The surface in question lies on an SgcJ/EcaC family oxidoreductase from a Betaproteobacteria bacterium, where the first helix of the sequence shown runs beside a strand. It offers a binder nonpolar side chains interspersed with acidic and basic ones. Every structure and outcome here is computed, and none rests on a binding measurement.

Target sequence: MSAFREALGRHLLAIEERDLDALAATVAPDGVLLVMADGRLVRSTEEFLRTHREWFAMKNWRLEVKPVHVYESAALGVALLHLEYREHPPDRPPTRQLSLLTLVFQNRNGKWLMFQDQNTPIQK

Starting design, an 81-residue minibinder: MLRLRLDYQVEDGEEFAIATYEDGRRVRIAAFARQSGDGERRILGIFMSDPETDDLQIWFIELSDEEAANLSNLEVELPEN

Predicted complex (target, then binder):
């Protein structure tokens, strides 16, 4: 398993465990771009981590991840992932959303860091 | 369904597992475990590349307290796709 694929794996595990410190270790400290499903942009690592802190504090969701495609060069790693997101808040019916997640990692002297997170909603 | 026996190991700070297939074949695979602590879930992450297609497969396995205390001889069934 390449160093990029290990970094991708640790990034996804951090989300599964709701472990913000583990997530932050896999993210570029000097800037991240998050493209949200509705087109809003998050343009800093600080804001990216703040939104994930809020999300990880919620306990009524689960995320299932299936890789669709992985590209790797010496400088960049790209993962396209199929996501199934389920929520069951106690005061509302359960919801299910499908999307594609693109994560882009950059190789910084052997350390692979995520610097772009892009969400594409799947119709229906 | 992929049926494996997993033995999680750490050598020189590198985490991995030895997977034993039903036919006795043994393969080293990428595996990551959260250390025991104050977390609510104990999870083993398993990451395998298909050697023919280079497709990545990812599984997260929730461990019982007994399994988390001894990460060897774990019998798992992994859905394939």
């Amino acid at each position: 398993m390449s160093a990029f694929r290990e970094a991708l794996g640790r990034h996804l595990l951090a989300i599964e465990e709701r472990d913000l410190d583990a997530l932050a270790a896999t993210v570029a400290p000097d800037g991240v771009l998050l493209v949200m499903a509705d087109g809003r942009l998050v343009r800093s690592t600080e804001e990216f981590l703040r939104t994930h802190r809020e999300w990880f504090a919620m306990k009524n969701w689960r995320l299932e991840v299936k890789p669709v495609h992985v590209y790797e060069s010496a400088a960049l790693g790209v993962a396209l992932l199929h996501l199934e997101y389920r929520e069951h808040p106690p005061d509302r019916p359960p919801t299910r959303q499908l999307s594609l997640l693109t994560l882009v990692f950059q190789n910084r002297n052997g350390k692979w860091l995520m610097f772009q997170d892009q969400n594409t909603p799947i119709q229906k | 369904m992929l049926r494996l026996r997993l033995d999680y190991q750490v050598e020189d700070g590198e985490e991995f597992a030895i997977a034993t297939y039903e036919d006795g074949r043994r393969v080293r695979i990428a595996a990551f475990a959260r250390q025991s602590g104050d977390g609510e879930r104990r999870i083993l992450g398993i990451f395998m590349s298909d050697p023919e297609t280079d497709d990545l497969q990812i599984w997260f396995i929730e461990l019982s307290d007994e399994e988390a205390a001894n990460l060897s001889n774990l019998e798992v069934e992994l859905p394939e796709n």

Each trial mutates the current lead, meaning the best design so far, and is compared with it.

What happens when the starting design takes D to E at position 54 and I to W at position 58? The variant is inferior by the score, and the starting design stays. Neither can be placed reliably on the target, so there are no contacts to explain the difference.

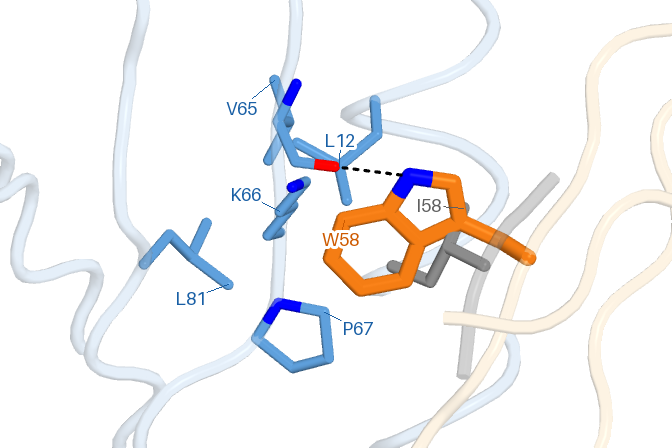
I to W at position 58 near target L12, V65 and P67, with the old side chain gray, the new one orange and target residues blue. Throughout, dashed lines are the polar contacts of just the one model drawn; only those that persist from model to model count as bonds in the text.

How does the binder fare with R to T at position 26 and S to N at position 49? It is far superior by the score and becomes the current lead. A credible pose now appears, in which N49, on the binder's fourth strand, hydrogen-bonds to target R5, while T26, on the third, has no lasting contact. Asparagine may reach the arginine better than serine can, but the trial does not separate the two mutations.

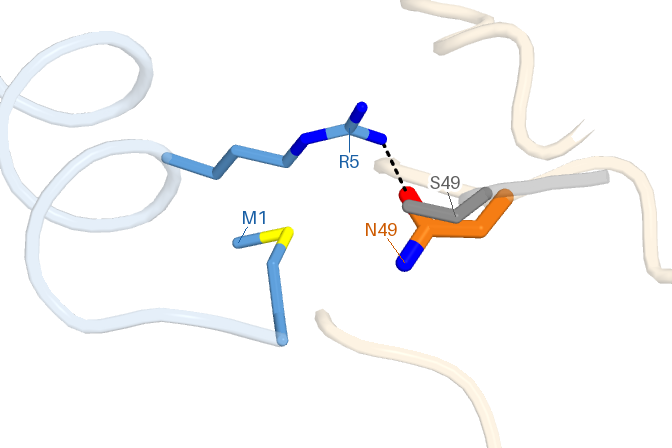
S to N at position 49, with target M1 and R5.

What comes of E to Q at position 40 with I to H at position 43? By the score, the result is far inferior. Binder loop residue E40 has a salt bridge to target K59 and a backbone hydrogen bond to target E17, and neutral Q40 keeps neither. On the fourth strand, H43 retains isoleucine's contacts with target L13, E16 and E17 and adds a hydrogen bond to E17. That gain may be outweighed by the losses, which extend to hydrogen bonds from binder Q35 and S36 to target R10 and D19, respectively.

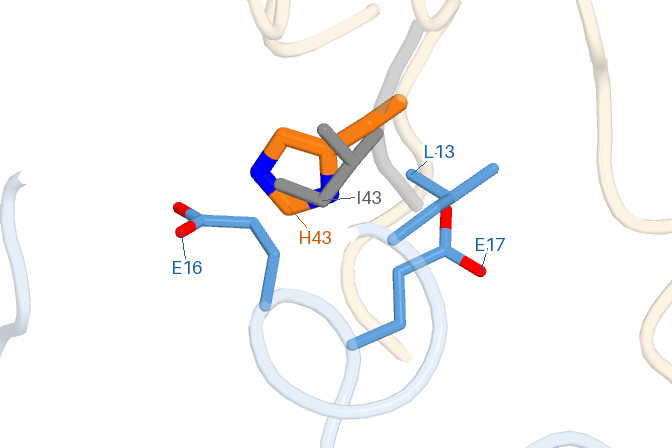
I to H at position 43, with target L13, E16 and E17.

How does the fifth strand respond to F to Y at position 60 and E to W at position 62? The pair is far inferior by the score. In the current lead, F60 rests against target L12, L13 and E16, and E62 grazes target R62; the variant has no dependable pose. A hydroxyl beside the leucines or the bulk of tryptophan could be responsible.

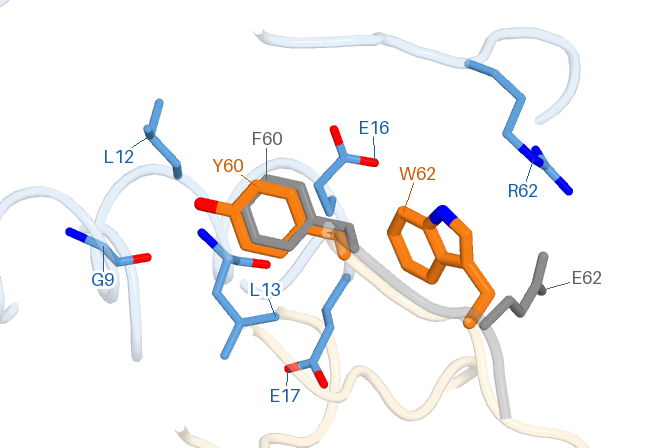
F to Y at position 60 and E to W at position 62, overlaid on the earlier pose with target L12, L13, E16 and R62.

What does G to A at position 37 do on its own? It proves superior by the score and is carried forward. The loop glycine only brushes target D19, whereas alanine lies against target R18 and forms a backbone-to-backbone hydrogen bond with target E17. The pose shifts: binder F32 and R34 gain contact with target L13, although R34 nears the like charge of target R10. Binder E15 loses its salt bridge to R10, and binder A30 and F32 leave target M1 and E6. Alanine, being less flexible, may steady the loop in a shape that suits the end of the helix.

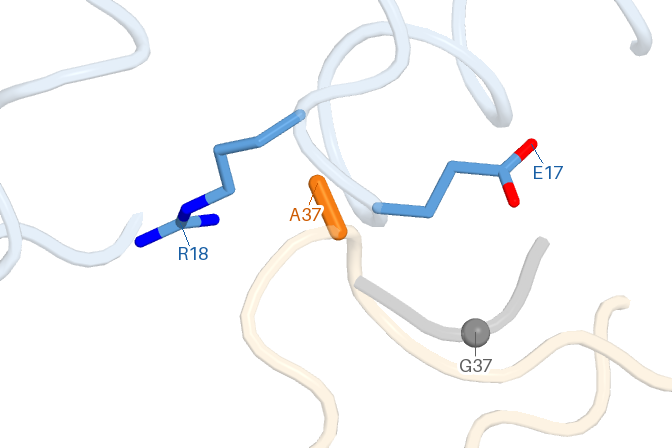
G to A at position 37, with target E17 and R18 and the old binder overlaid on the new pose.

What is the effect of R to K at position 41 plus I to V at position 58? The design is far inferior by the score, and its placement becomes uncertain. Binder loop residue R41 forms a salt bridge with target E16, hydrogen-bonds to its backbone and leans on target R62, while fifth-strand I58 touches target P67. Lysine keeps the charge but may miss arginine's bonding geometry, and valine may fall short of the proline.

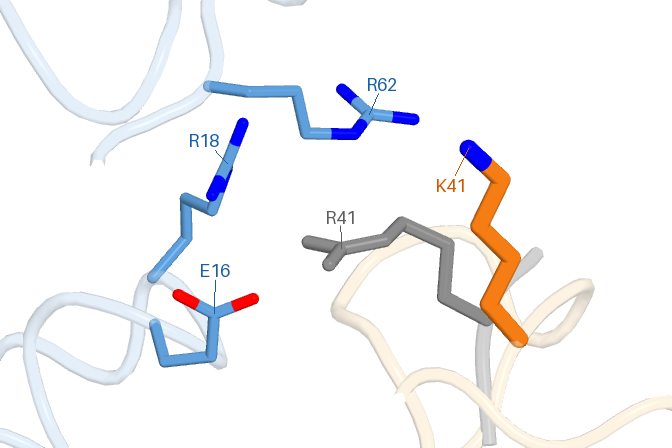
R to K at position 41, overlaid on the earlier pose with target E16, R18 and R62.

Where do D to W at position 54 and L to W at position 56 leave the design? They leave it far inferior by the score. On the fifth strand, W56 keeps leucine's contacts with target M1, R5, P67 and V70 and adds L8, G9 and L12, and binder I58 also reaches L12. However, the hydrogen bond from the backbone of D54 to target R5 disappears, and W54 hardly meets that residue. The lost bond or crowding by the large rings may cost more than the extra contact returns.

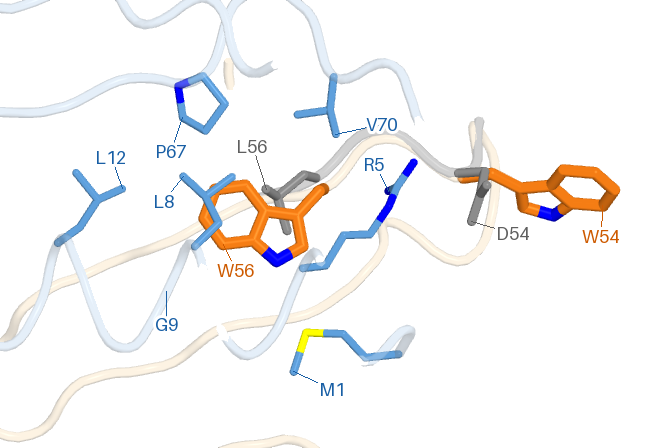
D to W at position 54 and L to W at position 56, with target M1, R5, L12, P67 and V70.

What about L to K at position 56 together with E to P at position 62? This variant is far inferior by the score and has no trustworthy pose. Lysine brings a charge to where leucine meets nonpolar target M1, P67 and V70. Binder E62 has little target contact to lose, but proline removes a backbone hydrogen-bond donor and could distort the strand. Either is a plausible cause.

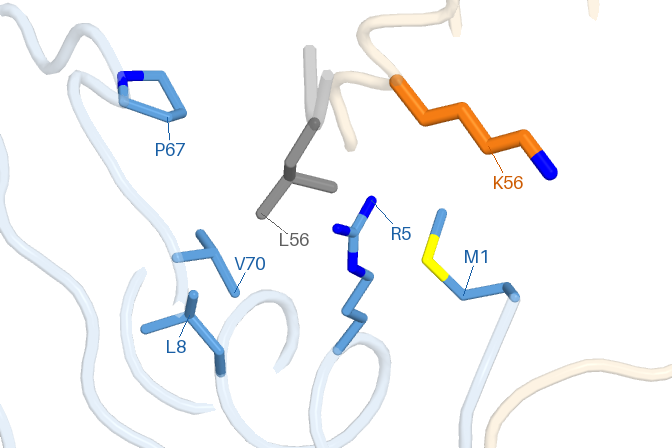
L to K at position 56, overlaid on the earlier pose with target M1, R5, P67 and V70.

How does R to M at position 41 perform alone? By the score it is far inferior, and the binder no longer settles convincingly. Methionine is long and flexible but cannot reproduce arginine's salt bridge and hydrogen bond with target E16. This single mutation suggests that those bonds matter more than any repulsion between binder R41 and nearby target R18 and R62.

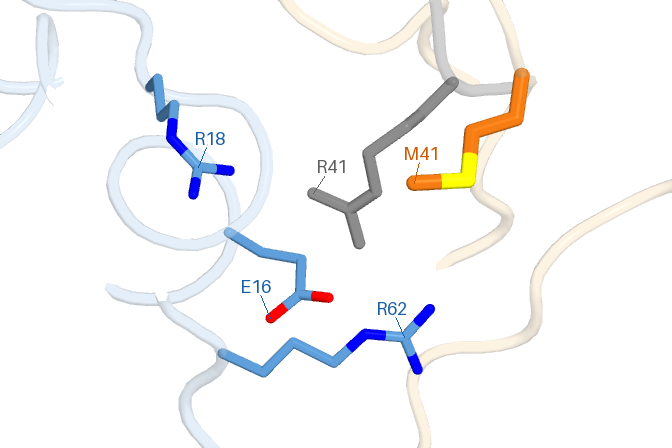
R to M at position 41, with target E16, R18 and R62.

What follows from combining D to A at position 38 with R to K at position 41? The combination is far inferior by the score, with no reliable pose. Binder loop residue D38 only skims target K59 in the current lead, so suspicion falls on disturbing the bonds from R41 to target E16. A positive charge alone seems insufficient there, although neither lysine variant isolates that mutation.

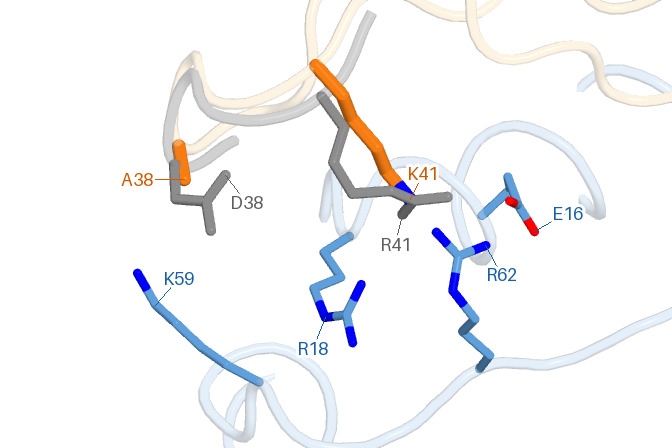
D to A at position 38 and R to K at position 41, with target E16, R18, K59 and R62.

How do R to Y at position 34 and L to W at position 56 compare with the current lead? They are inferior by the score, and the pose moves. Third-strand R34 has a salt bridge to target E17; Y34 instead lies along target E6, G9, R10 and L13 and hydrogen-bonds to the E6 backbone. W56 trades target M1 for H69. Gains elsewhere include a salt bridge from binder R41 to E17, but binder S36 and A37 lose their hold on target E17 and R18. Giving up that loop contact may explain the decline.

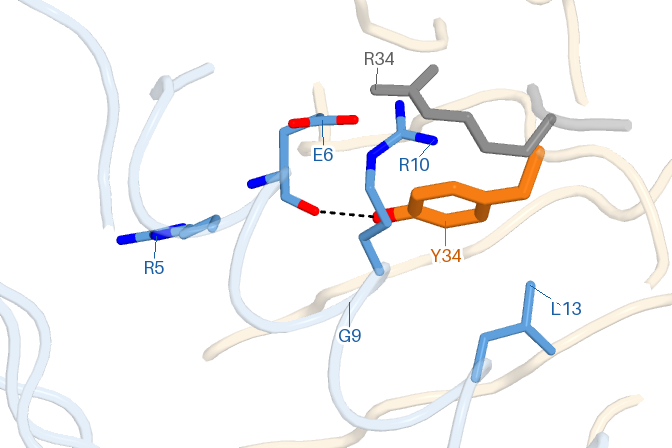
R to Y at position 34, with target E6, G9, R10 and L13 and the old binder overlaid on the new pose.

What does I to F at position 58 yield by itself? It yields a design that is inferior by the score. Isoleucine touches only target P67, while phenylalanine also reaches target L12, V65, K66 and L81. Binder N81 gains contact with P67, but binder L56 loses it. The ring may displace a well-fitted neighbor, though the contacts do not clearly account for the outcome.

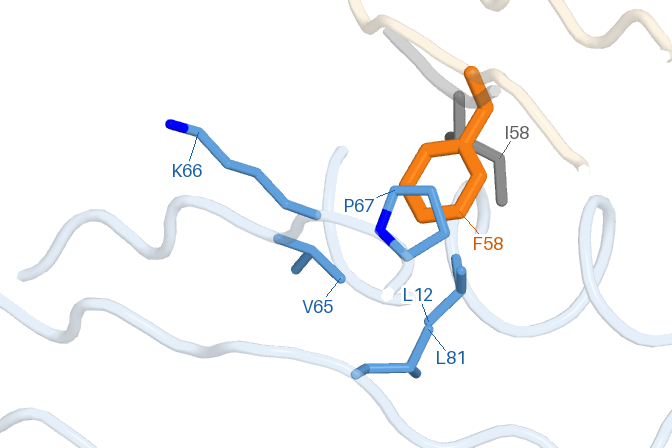
I to F at position 58, with target L12, V65, K66, P67 and L81.

What results from F to R at position 32 and M to R at position 48? The pair is superior by the score, and both enter the current lead. On the third strand, R32 preserves phenylalanine's packing against target R10 and L13, presumably through its hydrocarbon stem. It sits near the like charge of R10, while binder R34 no longer does. Fourth-strand position 48 scarcely contacts target M1 before or after. These small differences neither explain the gain nor show which mutation supplies it.

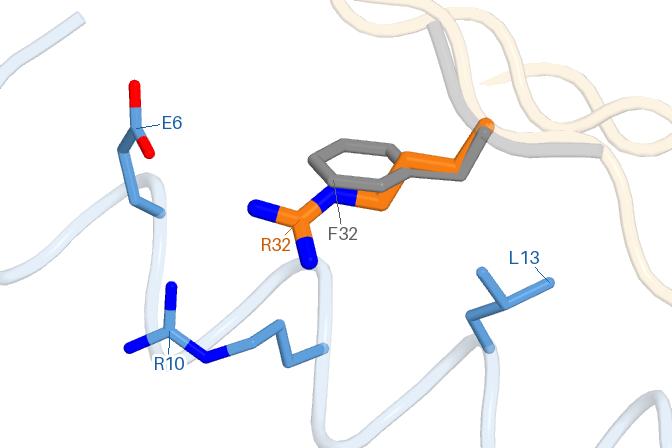
F to R at position 32, with target E6, R10 and L13.

How does this design take R to Y at position 34 with E to L at position 62? It comes out far inferior by the score and cannot be positioned with confidence. In the current lead, binder R34 pairs with target E17, and binder E62 now pairs with target R62. Neither replacement carries a charge, so losing one or both salt bridges is a likely cause.

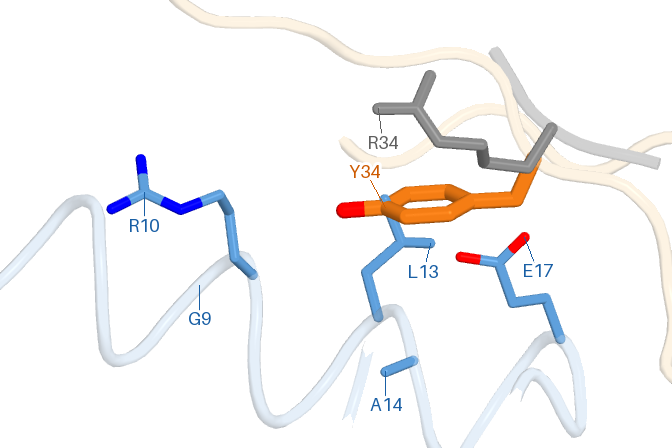
R to Y at position 34, overlaid on the earlier pose with target R10, L13 and E17.

What if R to Q at position 41 accompanies F to Y at position 60? The variant is far inferior by the score, and its pose is unresolved. Glutamine cannot form arginine's salt bridge to target E16, and tyrosine adds a polar group to the ring that covers target L12 and L13. Both explanations agree with earlier trials, but their shares cannot be separated.

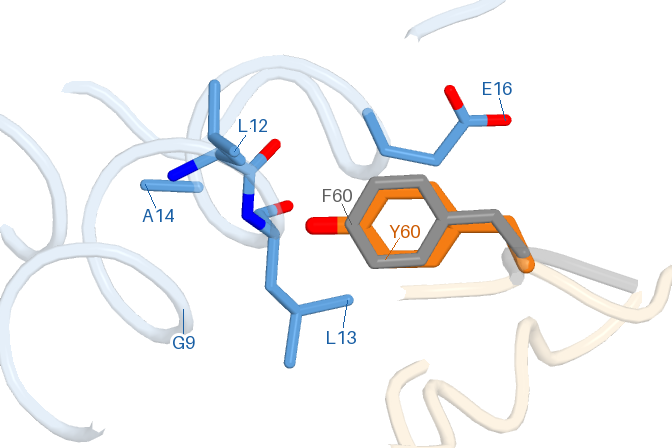
F to Y at position 60, overlaid on the earlier pose with target L12, L13 and E16.

What is the outcome of R to Y at position 34 alongside R to L at position 48? By the score it is far inferior, with no convincing placement. Binder R48 is marginal to the interface, which points toward the lost salt bridge between binder R34 and target E17. Every variant carrying Y34 falls behind, though each includes a second mutation.

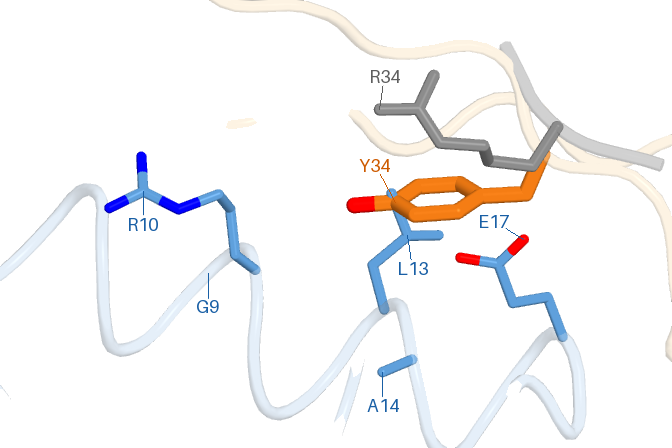
R to Y at position 34, overlaid on the earlier pose with target G9, R10, L13 and E17.

The best design overall carries R to T at position 26, F to R at position 32, G to A at position 37, M to R at position 48 and S to N at position 49. It is far superior to the start by the score, and its interface is predicted with confidence.

Final sequence: MLRLRLDYQVEDGEEFAIATYEDGRTVRIAARARQSADGERRILGIFRNDPETDDLQIWFIELSDEEAANLSNLEVELPEN

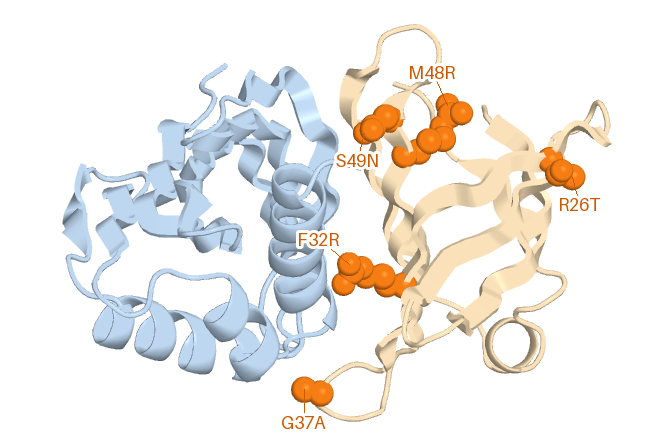
The whole final complex, with the target pale blue, the binder pale orange and side chains that differ from the start as orange spheres.

Against this target, the predictions favor moderately sized nonpolar side chains flanked by polar anchors. Binder F47 covers target M1, G9 and L13, binder F60 covers L12 and L13, and the aliphatic L56 and I58 meet target P67. At one end of the target helix, binder N49 and the backbone of D54 hydrogen-bond to R5. At the other, the favored arrangement has arginine at position 41 for target E16, arginine at 34 for target E17, and alanine at 37, whose backbone also bonds to E17. Acidic side chains at binder positions 38 and 62 complement target K59 and R62, while position 32 accommodates arginine against target R10 and L13.

Single mutations support binder A37, R41 and I58 most directly; the other preferences are inferred from paired mutations or modelled contacts. The predictions argue against replacing the arginines at 34 and 41, adding charge at 56 or a hydroxyl at 60, putting proline in the fifth strand, and placing large aromatics at 54, 56 or 58, even where they touch more of the target.